# Side-chain replacements in a nanobody against a KTSC domain protein

The target was the KTSC domain-containing protein from *Oenococcus oeni*: MEFRKVMSNNINHVGYDQNTGKLTVIFRDGRVYSYGNIAFKTYYSFINATSIGRYFAIYIKHRPYQRGY

The starting nanobody, numbered sequentially along the chain, was: EVQLLESGGGEVQPGGSLRLSCAASGFTLSNSIMSWYRQAPGKQREWVSIILSPTLTDYAESVKGRFTISRDNAKNTLYLQMSSLRAEDTAVYYCARLRRVDGDDPDDGGSYYWGQGTLVTVKP

Predicted starting complex, target first:
Amino acid sequence: MEFRKVMSNNINHVGYDQNTGKLTVIFRDGRVYSYGNIAFKTYYSFINATSIGRYFAIYIKHRPYQRGY
Amino acid sequence: EVQLLESGGGEVQPGGSLRLSCAASGFTLSNSIMSWYRQAPGKQREWVSIILSPTLTDYAESVKGRFTISRDNAKNTLYLQMSSLRAEDTAVYYCARLRRVDGDDPDDGGSYYWGQGTLVTVKP
Repeated sequence: MEFRKVMSNNINHVGYDQNTGKLTVIFRDGRVYSYGNIAFKTYYSFINATSIGRYFAIYIKHRPYQRGY
Repeated sequence: EVQLLESGGGEVQPGGSLRLSCAASGFTLSNSIMSWYRQAPGKQREWVSIILSPTLTDYAESVKGRFTISRDNAKNTLYLQMSSLRAEDTAVYYCARLRRVDGDDPDDGGSYYWGQGTLVTVKP
């Protein structure tokens, strides 16, 4: 899984594994969520969004998740 | 059992330096995402630094340029080198291992395994 820093008030890092479709979001406050079945297109749009936090709230936050990576 | 044991805290003068250590057992530290947090009296625990891979580390803005996260894989030990210490750095410092969703780790509502902490006091 490859992580990158993102420019956001609340999200520090985003990781994505193209082989499994797993997306991991690490928040500044220590929360960590992993989402399954995330298409590469969705990941690409997320990390390039004008607002990382808003994109997350609209398109990712409500999907099934587990805590951790 | 995952265990994290911090050491190296103490009292220092402003502008001083300390190196914190975190001895890890029950897992291979080099295969884990590791982080440092701190908690000052009366405040919420705040993120300090993270090591995501051998080539990717990151820091809170308040400590960038002053703190360095590193690890010694042979000793299974995480470090935080602190320099140019200020009064606002006074806190209990915690070593943390990011929980993995795969494997034997139960989902108990937490994202990290925590050490017991080591106190750093920067004198006024």

All structures and changes in binding described here were computed, not measured.

## CDR3 beside the target's Val32 and Arg67

Round 1 made R99Y and S111L in CDR3. The binder's Arg99 had hydrogen-bonded to the target backbone at Arg67 and Tyr69, while Ser111 rested against target Val32 and bonded to its backbone. When introduced into the starting design, the pair impaired predicted binding. The binder shifted, Tyr99 lay against target Arg67, and Leu111 only grazed the surface. Losing the backbone hydrogen bonds probably outweighed the new contacts.

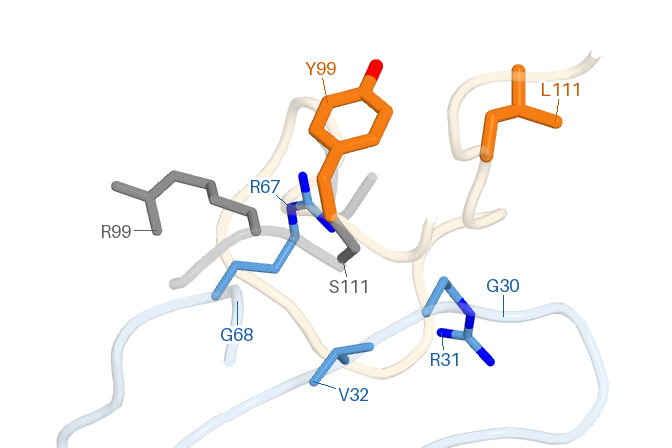
R99Y and S111L near target Val32 and Arg67, with old side chains gray, new ones orange and target residues blue. Here and below, any dashes link polar atoms that lie close in one sampled model; the text follows the consensus of the predictions, so the two can differ.

Round 2 combined S111D with D108G, at a CDR3 position without lasting target contact. What these did to predicted binding was leave it about as it was. Asp111 kept serine's backbone bond and added a salt bridge to target Arg67, to no evident benefit in this pairing. The starting design remained the running best.

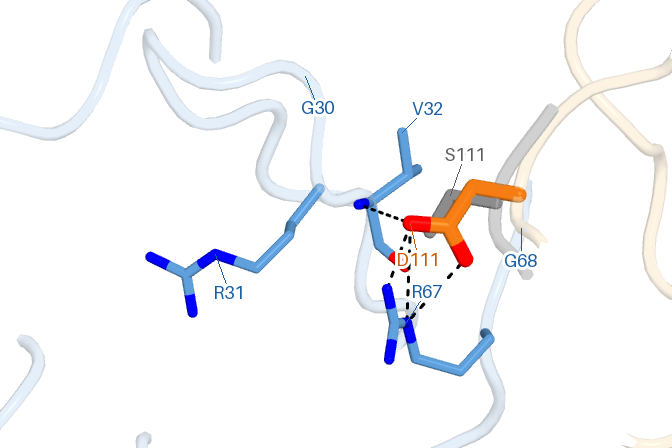
S111D beside target Val32 and Arg67.

## CDR2 over the target's Phe3 and His13, with CDR3 alongside

Round 3 paired L52F in CDR2 with G103E in CDR3. Leu52 had leaned on target Phe3 and His13, while Gly103 had no stable partner. Carrying both replacements, the nanobody was predicted to bind more strongly, and it became the running best. Phe52 also reached target Ile26, although the binder's Asp58 lost its salt bridge to target Lys5. The larger ring may have covered these strands better, but Glu103, despite making no steady contact, could have contributed.

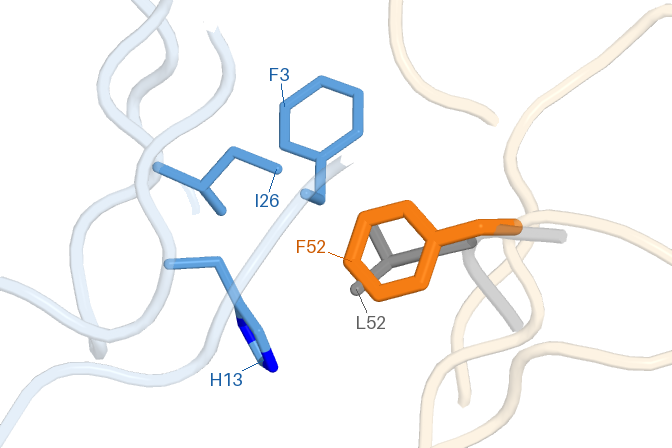
L52F among target Phe3, His13 and Ile26.

Round 4 tried I50R and G109K. Ile50 in CDR2 had brushed target His13 and Ile26, and Gly109 in CDR3 had brushed Arg67. Predicted affinity was far lower than for the running best. No reliable pose emerged, so any explanation is tentative: arginine may have crowded a partly nonpolar spot, and lysine may have repelled target Arg67.

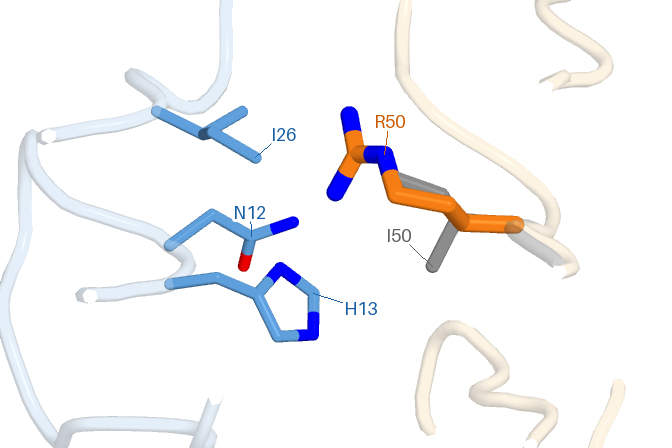
I50R overlaid on the earlier design's pose, near target Asn12, His13 and Ile26.

Round 5 brought in F52T and S111L. Phe52 had covered target Phe3, His13 and Ile26, and Ser111 had touched target Arg31 while bonding to Val32. The modelled hold on the target became much looser, and the binder could not be placed with confidence. Threonine offers less packing surface and leucine's side chain cannot hydrogen-bond, so both patches may have suffered.

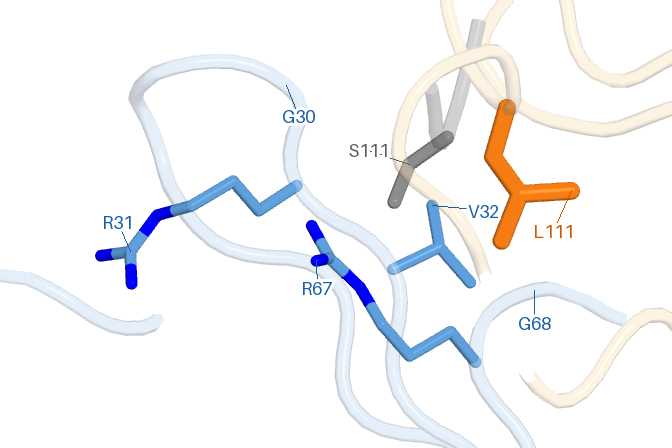
S111L beside target Arg31, Val32 and Arg67.

Round 6 made G109Q and S111F, replacing the small residues facing target Arg67 and Val32. The change seemed to hurt badly in the prediction. Again there was no trustworthy pose. Added bulk and the missing serine hydroxyl were plausible causes.

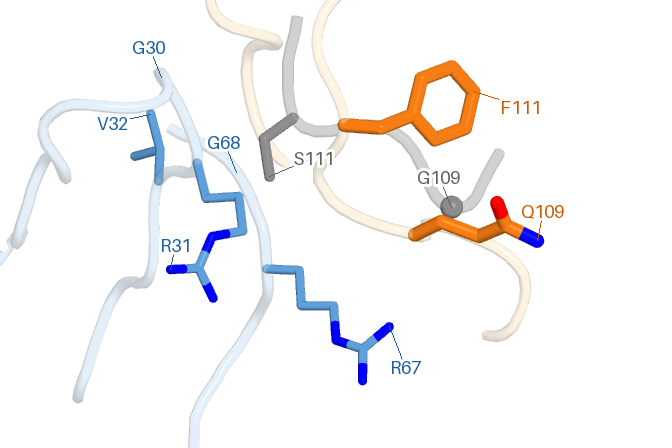
G109Q and S111F near target Arg31, Val32 and Arg67.

Round 7 combined F52L, removing the ring that reached target Ile26, with D104S at a CDR3 position without steady contact. When introduced into the running best, they had little effect on predicted binding and were not kept. Leu52 lost Ile26, but the binder's Leu56 settled back against target Phe3, perhaps compensating. This cautioned against crediting phenylalanine alone for round 3.

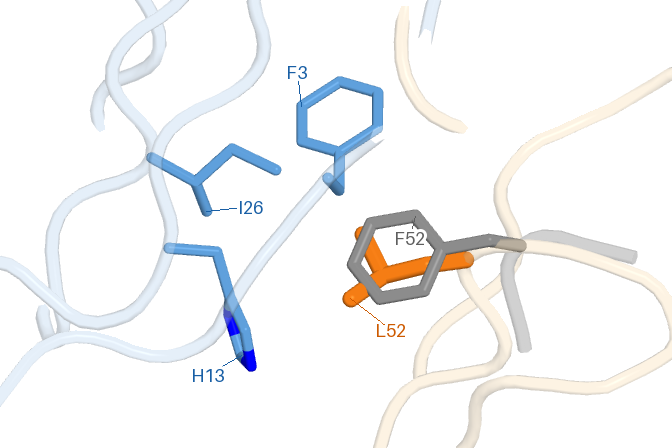
F52L facing target Phe3, His13 and Ile26.

Round 8 tested F52Y and L56R in CDR2, where Phe52 lay across target Phe3, His13 and Ile26, and Leu56 skimmed Phe3. What the pair did to computed binding was weaken it greatly. Tyr52 hydrogen-bonded to target His13 but lost Ile26, and Arg56 bonded to the backbone of target Phe3. The new bonds may not have repaid the cost of taking polar groups out of water.

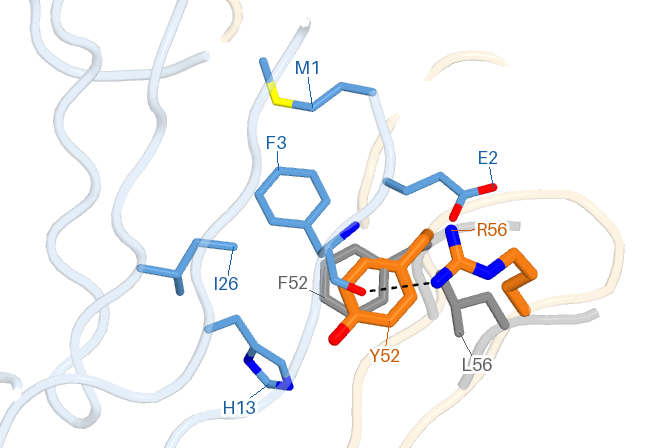
F52Y and L56R near target Phe3, His13 and Ile26.

Round 9 introduced D58R and G109D. Asp58 in CDR2 had hydrogen-bonded to target His13, and Gly109 had lightly touched target Arg67. Carrying these, the nanobody was expected to be a far weaker binder than the running best. Arg58 still touched His13 but without the bond, and Asp109 formed no salt bridge. The lost bond and a positive charge near target Lys5 were likely liabilities.

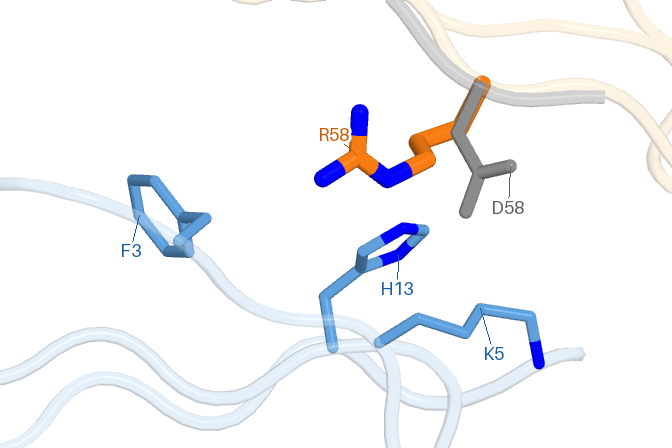
D58R beside target Phe3, Lys5 and His13.

## Around the target's Arg67 and Tyr69, and the interface rim

Round 10 joined D104P to S111D. Asp104 had no regular target partner, whereas Ser111 touched target Arg31 and Val32. Predicted affinity was higher, and this variant became the running best. Asp111 preserved the Val32 backbone bond and formed a salt bridge with target Arg67. Elsewhere, Asp58 regained target Lys5, and the binder's Tyr112 bonded to the backbone of target Gly30. Pro104 made no steady contact but may have stiffened CDR3. Since S111D had brought no gain in round 2, the accompanying replacements probably mattered.

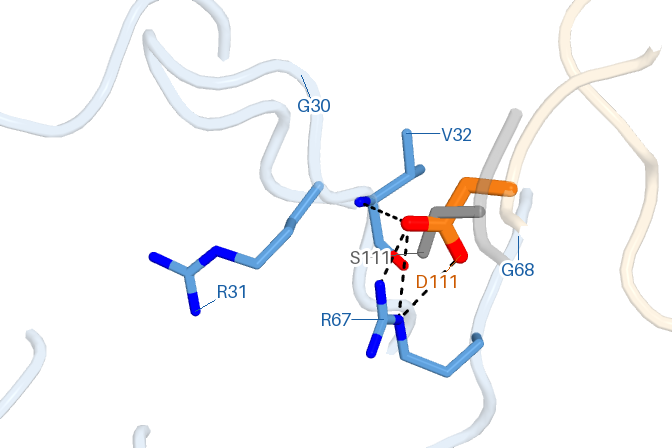
S111D with target Gly30, Arg31, Val32 and Arg67.

Round 11 changed CDR1 with N31Q and I33S. Asn31 had grazed target Tyr69, and Ile33 had nestled against both Phe3 and Tyr69. The effect was a far looser predicted hold. The binder moved, Gln31 had no lasting contact, and Ser33 scarcely reached Tyr69. Losing a hydrophobic side chain that linked two target rings was the likeliest cause.

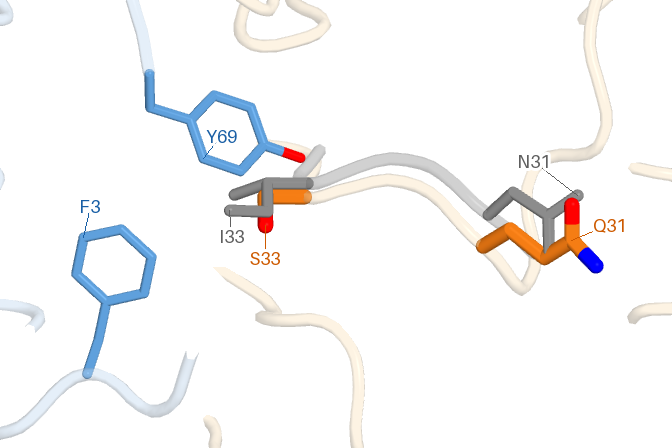
N31Q and I33S near target Phe3 and Tyr69.

Round 12 made T57D in CDR2 and D108G in CDR3, where neither old residue consistently touched the target. The change seemed to help predicted binding, and both replacements joined the running best. The new residues made no steady contact either, so the contacts did not explain the gain.

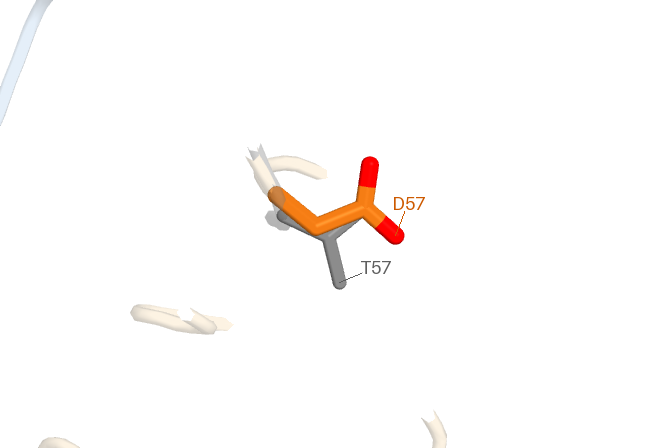
T57D, with no target residue close enough to draw.

Round 13 tried R100L and D111T. Arg100 had lain against target Tyr69, and Asp111 had engaged target Val32 and Arg67. When introduced into this binder, the replacements severely impaired predicted binding. No dependable pose was found, but threonine cannot form a salt bridge, and leucine may have fitted Tyr69 less well than arginine's long, flat-tipped side chain.

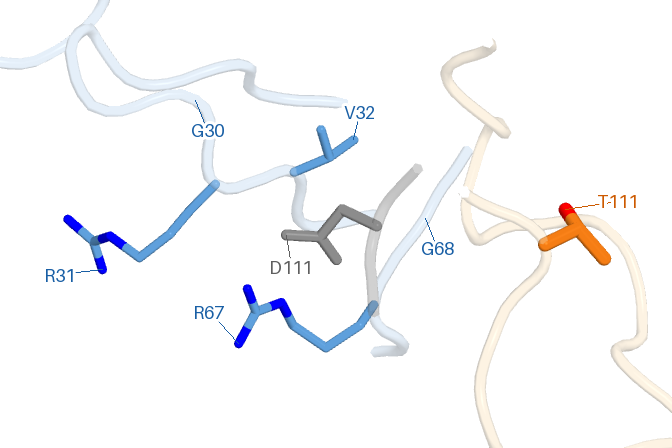
D111T overlaid on the earlier design's pose, near target Val32 and Arg67.

Round 14 swapped charges with R99E and D111R. Arg99 had bonded to the target backbone at Arg67 and Tyr69, while Asp111 held target Val32 and Arg67. What the swap did to modelled binding was weaken it sharply. Glu99 took over the Arg67 salt bridge and kept the Tyr69 bond, but the bonds to the Arg67 and Val32 backbones disappeared, and Arg111 hardly met the target. A relocated salt bridge apparently could not make up for them.

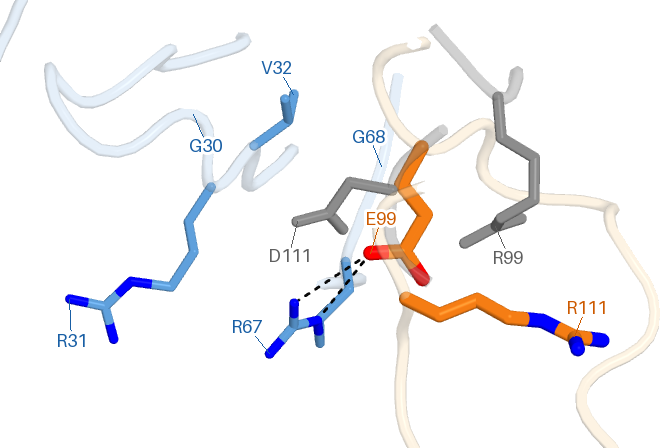
R99E and D111R around target Val32, Arg67 and Gly68.

## The target's strands at His13, Ile26 and Val32

Round 15 restored two starting residues through F52L and D111S. Phe52's contacts had included target Ile26, and Asp111's had included target Arg67. Carrying both reversions, the nanobody was predicted to bind more weakly than the running best. Leu52 and Ser111 lost those contacts while keeping their others, suggesting that the extra packing and salt bridge were useful, at least jointly.

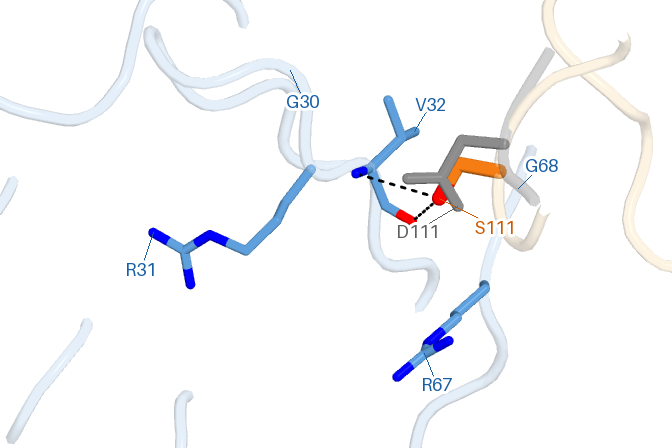
D111S beside target Val32 and Arg67.

Round 16 made I50Q and D58T. Ile50 had skimmed target His13 and Ile26, while Asp58 paired with target Lys5 and hydrogen-bonded to His13. Computed affinity fell far below that of the running best. Gln50 remained marginal, and Thr58 kept the His13 bond without the salt bridge. That loss, along with lost CDR3 bonds to the target backbone, probably contributed.

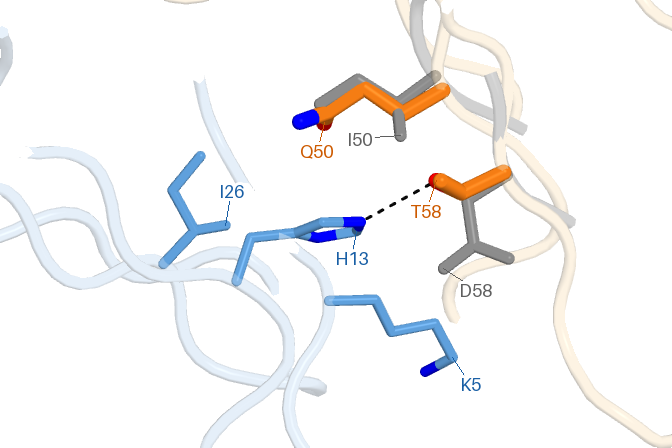
I50Q and D58T near target Lys5, His13 and Ile26.

## The whole interface

The best design came from round 12 and was predicted to bind far better than the start. It carried L52F, T57D, G103E, D104P, D108G and S111D: EVQLLESGGGEVQPGGSLRLSCAASGFTLSNSIMSWYRQAPGKQREWVSIIFSPTLDDYAESVKGRFTISRDNAKNTLYLQMSSLRAEDTAVYYCARLRRVDEPDPDGGGDYYWGQGTLVTVKP

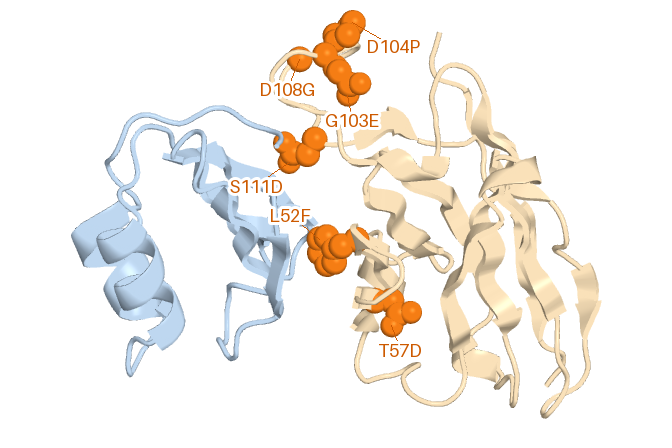
The final complex, with the target pale blue, the binder pale orange and side chains that differ from the start as orange spheres.

The predictions favored hydrophobic binder residues against the target's rings: Ile33 on Phe3 and Tyr69, and Phe52 on Phe3, His13 and Ile26, with leucine at 52 tolerated in one setting. They also favored aspartates that combined a salt bridge with a hydrogen bond, Asp58 to target Lys5 and His13, and Asp111 to target Arg67 and Val32. Serine was a workable alternative at 111. The binder's Arg99 and Arg100 held the target's terminal loop, supported by Leu98 and Val101, which, like Tyr112 on target Gly30, were never varied.

Because replacements came in pairs, individual preferences remain inferences, and residues outside the interface may also have mattered. With that caveat, the predictions disfavored bulky residues at 111, polar replacements at 33, 50 and 52, loss of the acid at 58, and giving up CDR3's hydrogen bonds to the target backbone.